User: The target is the DUF6894 domain-containing protein from Microvirga brassicacearum.

Target sequence: MRCYFDLVGAFETLRDGSGIEVSDLEVARAAAWKAIQELREGDDEADQNWSGWALNIVDPSRNVLVSMSLIDNSDGPPPLSYPIQ

Starting nanobody, numbered sequentially rather than by an antibody scheme: QVQLQESGGGLVQPGGSLRLSCAASGRILSFSAMGWFRQAPGKGREFVASIVWLTGSTDYTDSVKGRFTISRDNAKNTMYLQMNNLKPEDTATYYCARTFWMTDGYSEKDYSHWGQGTQVTVSS

Folding the sequences together gives this model.
Amino acid sequence: MRCYFDLVGAFETLRDGSGIEVSDLEVARAAAWKAIQELREGDDEADQNWSGWALNIVDPSRNVLVSMSLIDNSDGPPPLSYPIQ
Amino acid sequence: QVQLQESGGGLVQPGGSLRLSCAASGRILSFSAMGWFRQAPGKGREFVASIVWLTGSTDYTDSVKGRFTISRDNAKNTMYLQMNNLKPEDTATYYCARTFWMTDGYSEKDYSHWGQGTQVTVSS
Repeated sequence: MRCYFDLVGAFETLRDGSGIEVSDLEVARAAAWKAIQELREGDDEADQNWSGWALNIVDPSRNVLVSMSLIDNSDGPPPLSYPIQ
Repeated sequence: QVQLQESGGGLVQPGGSLRLSCAASGRILSFSAMGWFRQAPGKGREFVASIVWLTGSTDYTDSVKGRFTISRDNAKNTMYLQMNNLKPEDTATYYCARTFWMTDGYSEKDYSHWGQGTQVTVSS
């Protein structure tokens, strides 16, 4: 399946102009989680800079499949073997 | 703050080879692209090659296809450009660059951070 990864804030959106092919949504969620951790690690002020931002996994029809907050995901990474509704 | 440092430029005869390296001082985001651009004296900066960091998917300008190979080493945060069968028209300052987010990687305006450049000269 093809997914796009949009970085969405209150006043702007950084749209994924390329997308990737993944075997299933859990692969896409794991990639998105890694991207969020990478954005936070490189920024000592991440909680301030990314407040109100989300990473949206979007299908080709522009449906938001998953929305992941950049700072409010206190539950840790998504499970590798457990799908989330 | 990510900084980019090119190396591997030099003087080479036509038909020769060079390998450029671009080392990043920090982590390259998985959802970004890195690329090589070049600028000959008196000309604008032109796209050479790009690589999507997550997938390793590559793109090239037509004049270098089959001669140049872009690659990456995720563990070292380093991108490479293997340049084979070099021609005098390949003479330029080569710049590495990265985007902030996912893009096709061919548009100069999508690149947010740039290296200082390394000179490649192809001459008899």

Expert: All structures and binding effects here are computed predictions, not measurements.

User: Describe how predicted affinity responds to A33R, L54A and F100I together in the binder.

Expert: A33 has no stable contact, L54 meets target I20, and F100 rests against target L14, L39 and W50. Predicted affinity falls. R33 grazes target S18, A54 meets target I84, and I100 only brushes target W50. Lost aromatic packing may contribute, but this step cannot separate the changes.

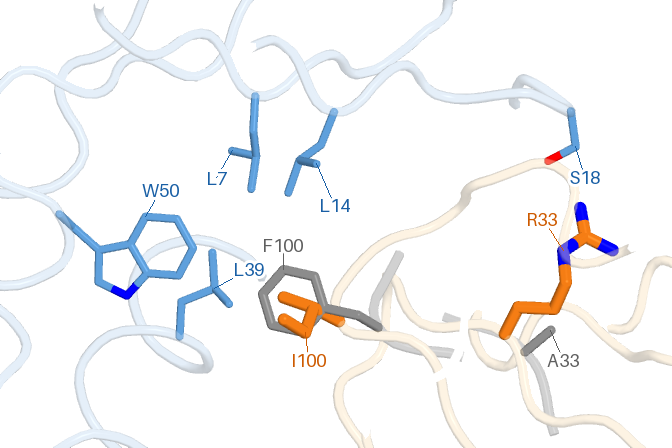
F100I and A33R near target L14, S18, L39 and W50, with old side chains gray, new ones orange and target residues blue. Only one of the repeated predictions is pictured each time, with dashes for its possible hydrogen bonds; the text goes by what most predictions agree on, which may be fewer bonds.

User: I only have budget for improvements. Does W101T qualify?

Expert: W101 hydrogen-bonds to the target's F5 backbone and nestles among its L7, L14, L39 and L55. It doesn't qualify; predicted binding drops sharply. The binder cannot be placed reliably, suggesting that the large tryptophan ring anchors it.

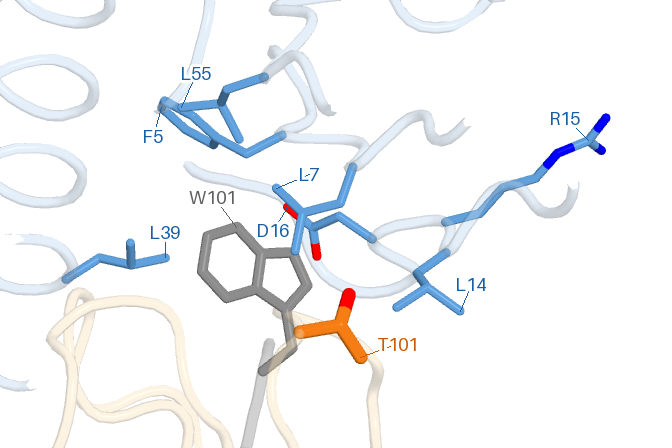
W101T amid target F5, L7, L14, L39 and L55.

User: Suppose M102L is introduced. What happens to binding?

Expert: M102 touches target D16 and G19. Binding is predicted to improve, making this the working design. L102 contacts target F5, D16 and I20, and binder F31 gains contact with I20 as binder L54 loosens from it. Branched leucine probably fits this partly hydrophobic patch better.

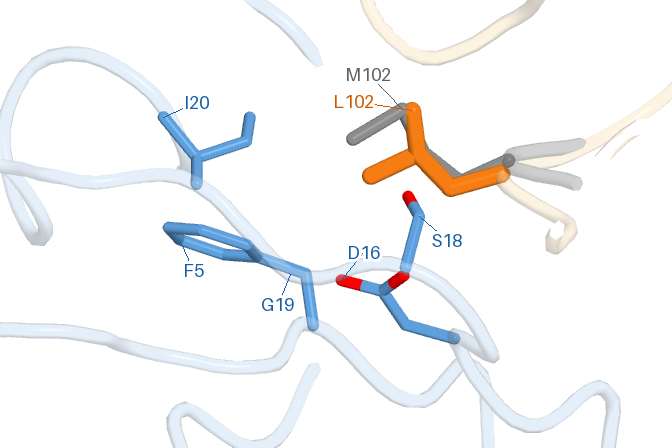
M102L beside target F5, D16, G19 and I20.

User: Tag L29R as better, worse or tie.

Expert: L29 lies against target E38 and L39. Better, by prediction, so it joins the working design. R29 keeps those contacts and adds salt bridges to target D43 and E45, while binder R98, F100 and S112 also engage E45. Arginine's long stem and positive tip plausibly suit this acidic loop.

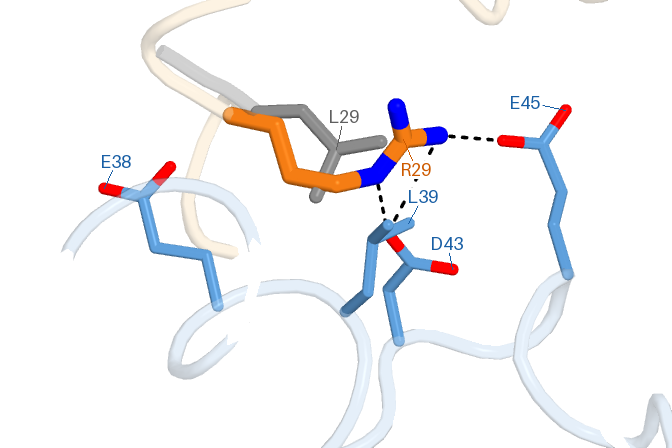
L29R with target E38, L39, D43 and E45.

User: What does S112T do to predicted affinity?

Expert: S112 hydrogen-bonds to target E45. Predicted affinity holds steady, and serine stays. Threonine's hydroxyl makes the same bond, so its extra methyl apparently adds little.

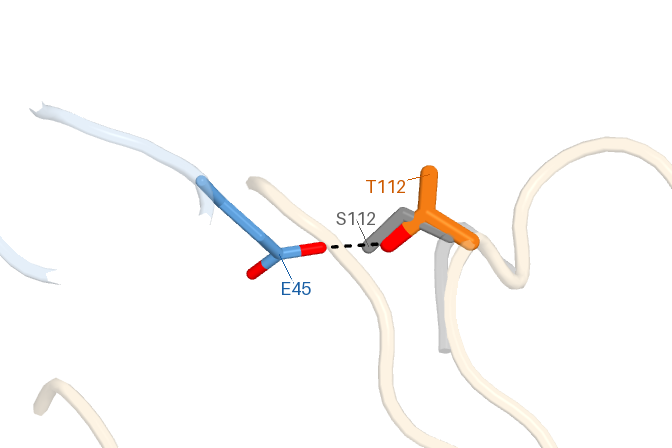
S112T beside target E45.

User: Do L54I, T55D and S112T together earn a place in my budget?

Expert: L54 skims target I20, T55 rests against it, and S112 bonds to target E45. They do; predicted binding goes up, and all three enter the working design. I54 now sits against I20, D55 only grazes it, and T112 keeps the bond. Binder T103 gains a backbone hydrogen bond to target S18. Isoleucine may fit better, but no single change can take the credit.

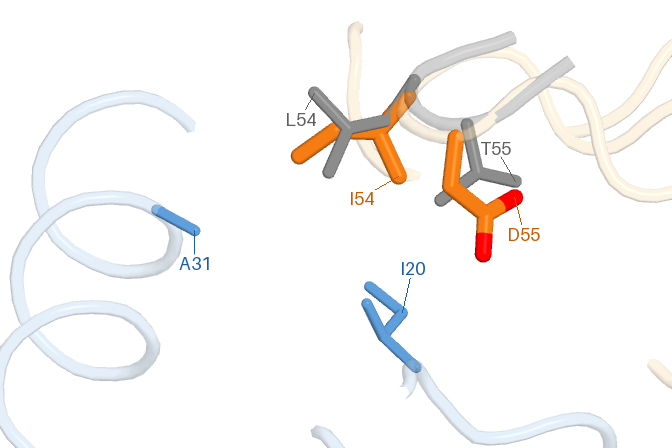
L54I and T55D near target I20 and A31.

User: What would happen with L102R?

Expert: L102 touches target F5 and D16. Binding is expected to weaken greatly. R102 forms a salt bridge with target D16, bonds to the target's G19 backbone and reaches its I20, but binder F31 loses target A32 and L55. Burying a long, charged side chain may cost more than these bonds repay.

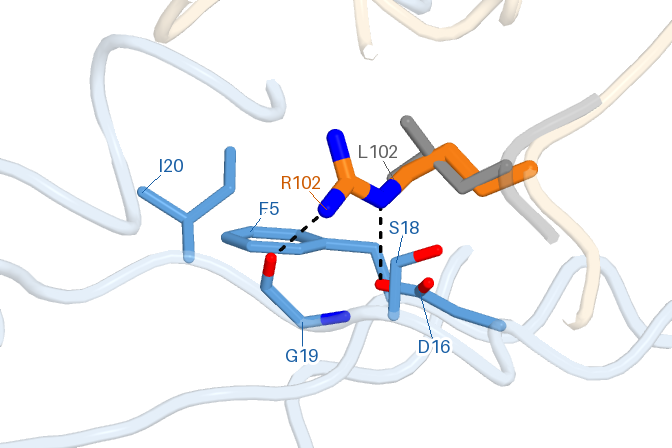
L102R with target F5, D16, G19 and I20.

User: Is T103S better, worse or a tie?

Expert: T103 bonds through its backbone to target S18. A predicted tie, so threonine stays. S103 only brushes target D16, G17 and S18, while binder L102 gains a backbone bond to G17, possibly offsetting the lost contacts.

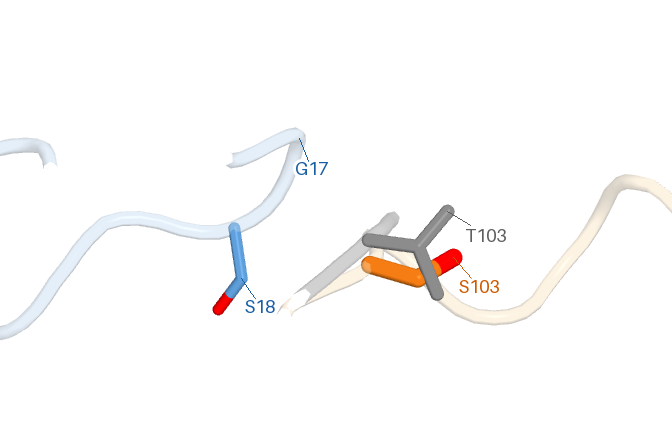
T103S beside target G17 and S18.

User: Describe the effect of F31W.

Expert: F31 sits among target F5, I20, A31, A32, A35 and L55. Predicted affinity falls steeply. W31 gains a backbone bond to target E38 but loses I20, A32 and L55, and the salt bridges to target E41 and D43 disappear. Tryptophan is probably too bulky for this hydrophobic pocket.

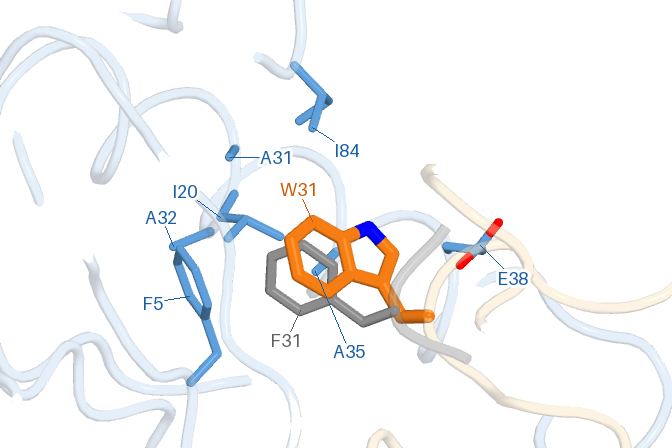
F31W amid target F5, I20, A31, A32, A35 and E38.

User: Does combining S30W, F100Y and T112S qualify as an improvement?

Expert: S30 hydrogen-bonds to target E38, F100 contacts target L14, E45, A46 and W50, and T112 bonds to E45. It doesn't; predicted binding goes far down. W30 leans on target K34 and E38, keeping its backbone bond but losing the side-chain one. Y100 loses A46, and S112 has no lasting contact. The missing hydrogen bonds may matter, though the blame cannot be divided.

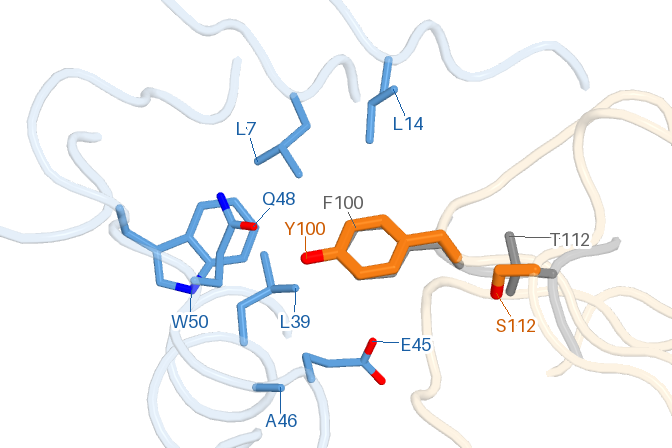
F100Y and T112S near target L14, E45, A46 and W50.

User: Suppose methionine returns, with L102M. What follows?

Expert: L102 lies against target F5 and D16. Binding is predicted to weaken. M102 keeps D16 and adds a backbone bond to target G17 but loses F5, while binder T103 loses its bond to target S18. Again, leucine's compact hydrophobic shape seems the better fit.

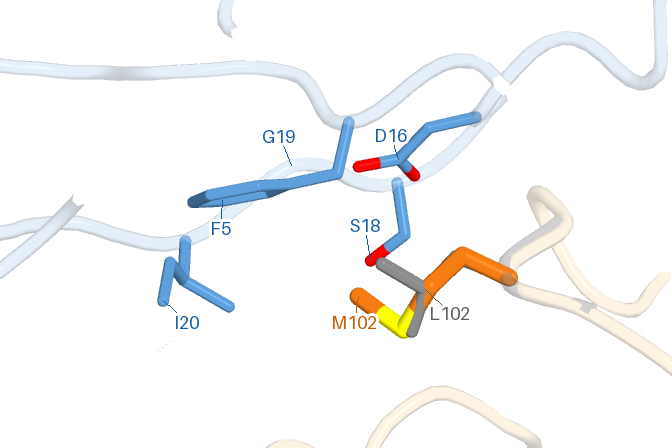
L102M beside target F5, D16 and S18.

User: Which tag fits F100G?

Expert: F100 spans target L14, E45, A46 and W50. Much worse, by prediction. G100 holds no stable contact, and binder T103 and T112 lose their hydrogen bonds to the target. Glycine probably leaves a cavity and loosens the CDR3 loop.

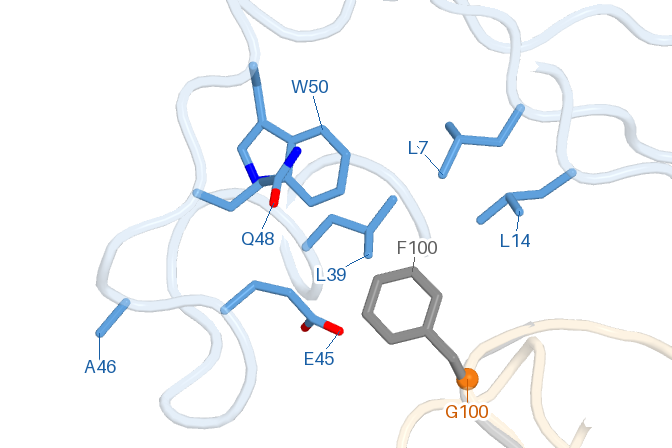
F100G with target L14, E45, A46 and W50.

User: How does predicted affinity move with V52Y?

Expert: V52, in CDR2, just reaches target S18. Predicted affinity falls. Y52 presses against S18 and hydrogen-bonds to target D16, but binder R29 and R98 lose their salt bridges to target D43 and E45, respectively. The larger ring may shift the binder's seating.

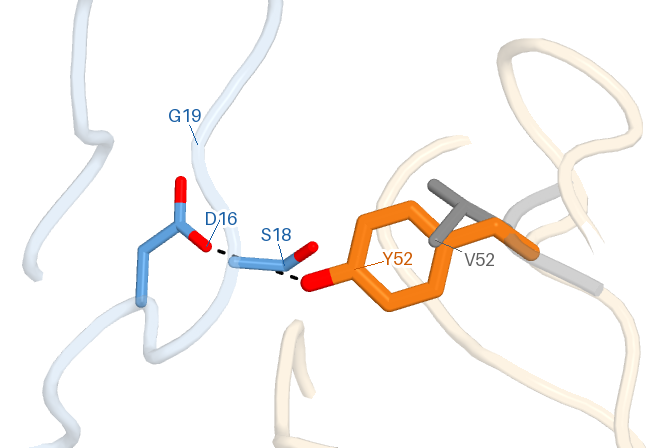
V52Y beside target D16, S18 and G19.

User: Is F100N worth my budget?

Expert: F100's ring meets target L14, E45, A46 and W50. It isn't; predicted binding goes down. N100 finds no steady partner, and binder R98 and T112 lose their bonds to E45. A small polar amide seems a poor substitute on this largely hydrophobic surface.

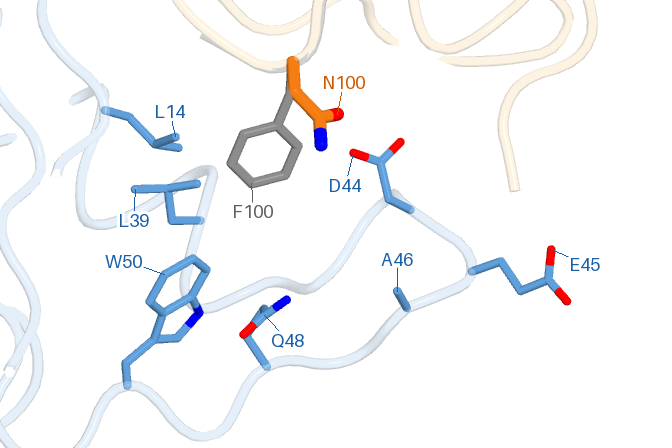
F100N near target L14, E45, A46 and W50.

User: What if the change is F100L?

Expert: F100 covers the same patch, from target L14 to W50. Binding is expected to weaken. L100 retains only L14, suggesting that hydrophobicity without the ring's reach is insufficient.

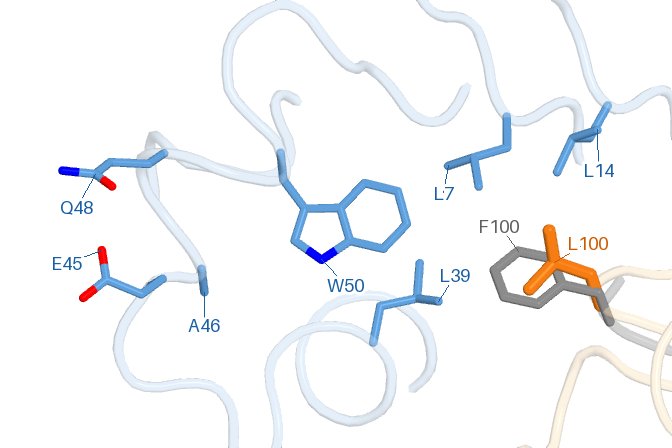
F100L amid target L14, E45, A46 and W50.

User: Better, worse or tie for F100D?

Expert: F100 touches acidic target E45 as well as its hydrophobic neighbors. Worse, in the prediction. D100 makes no lasting contact, and binder R29 and R98 lose their salt bridges to E45. Charge repulsion may accompany the lost packing.

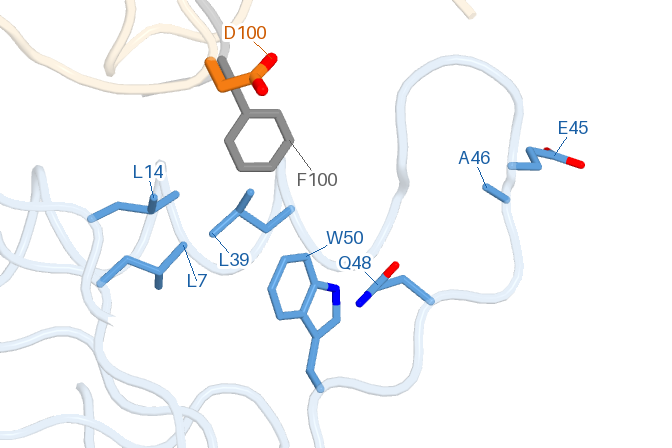
F100D with target L14, E45, A46 and W50.

User: Describe the effect of F100I alone.

Expert: F100 again starts against target L14, E45, A46 and W50. Predicted affinity falls. I100 merely skims L14 and W50, and binder T112 loses its bond to E45. A short, branched side chain probably cannot fill the ring's space.

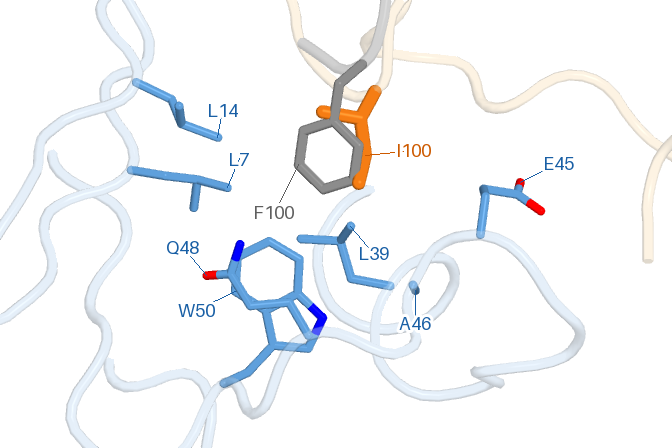
F100I beside target L14, E45, A46 and W50.

User: Does F31Y make the cut?

Expert: F31 occupies the pocket of target F5, I20, A31, A32, A35 and L55. It doesn't; predicted binding declines. Y31 hydrogen-bonds to the target's F5 backbone and D16 but leaves the alanines and L55. Its hydroxyl may draw the ring toward polar partners at the expense of packing.

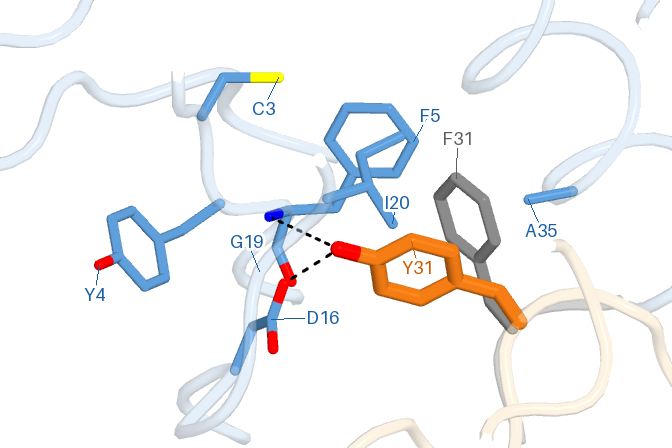
F31Y near target F5, D16, I20 and A35.

User: Suppose S30T is introduced. What happens?

Expert: S30 bonds to target E38 through both backbone and side chain. Little difference is predicted, so serine stays. T30 preserves both bonds and touches target K34, while binder R27 loses packing against E38 and binder T103 loses its bond to target S18. Gains and losses may cancel.

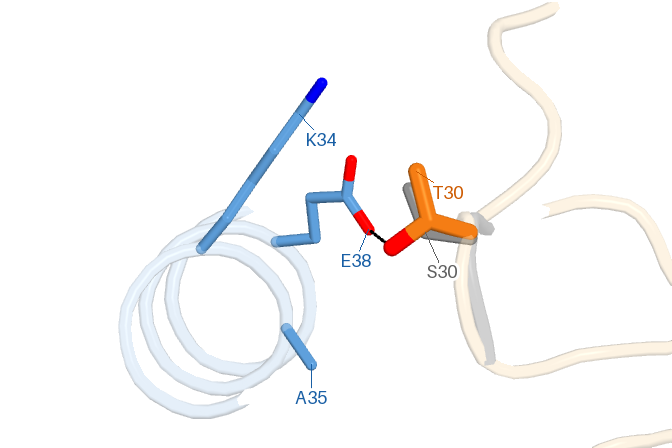
S30T with target K34, A35 and E38.

User: Which design is best overall, and what does this target want?

Expert: The working design carrying L29R, L54I, T55D, M102L and S112T is predicted to bind far better than the start, with a confidently modelled interface.

Its sequence: QVQLQESGGGLVQPGGSLRLSCAASGRIRSFSAMGWFRQAPGKGREFVASIVWIDGSTDYTDSVKGRFTISRDNAKNTMYLQMNNLKPEDTATYYCARTFWLTDGYSEKDYTHWGQGTQVTVSS

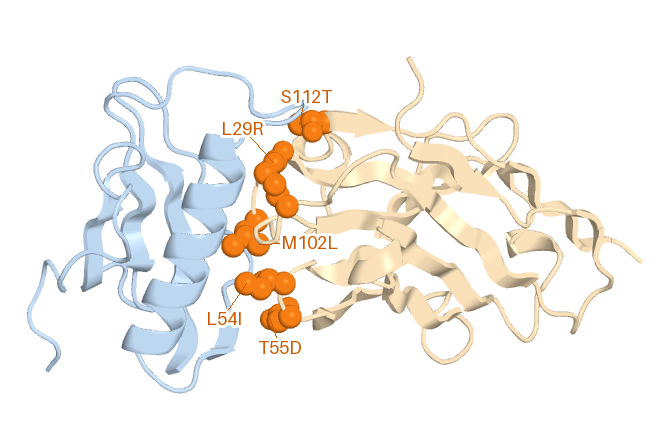
The whole final complex, with the target pale blue, the binder pale orange and side chains that differ from the start as orange spheres.

The predictions favor an aromatic core on the binder: W101 among the target's leucines, F31 in the pocket by target F5 and A35, and F100 across target L14 and W50. Beside it they favor compact, hydrophobic L102. Binder I54, D55 and T112 are supported only as a group.

Around that core, they favor positive charge facing acidic residues, with binder R27 at target E41, binder R29 at target D43 and E45, and binder R98 also at E45. Serine and threonine serve about equally at binder positions 30, 103 and 112.

They disfavor smaller side chains at binder positions 100 and 101, larger or more polar rings at 31, arginine or methionine at 102, and tyrosine at 52. A new hydrogen bond is not expected to help when it comes at the cost of core packing or existing salt bridges.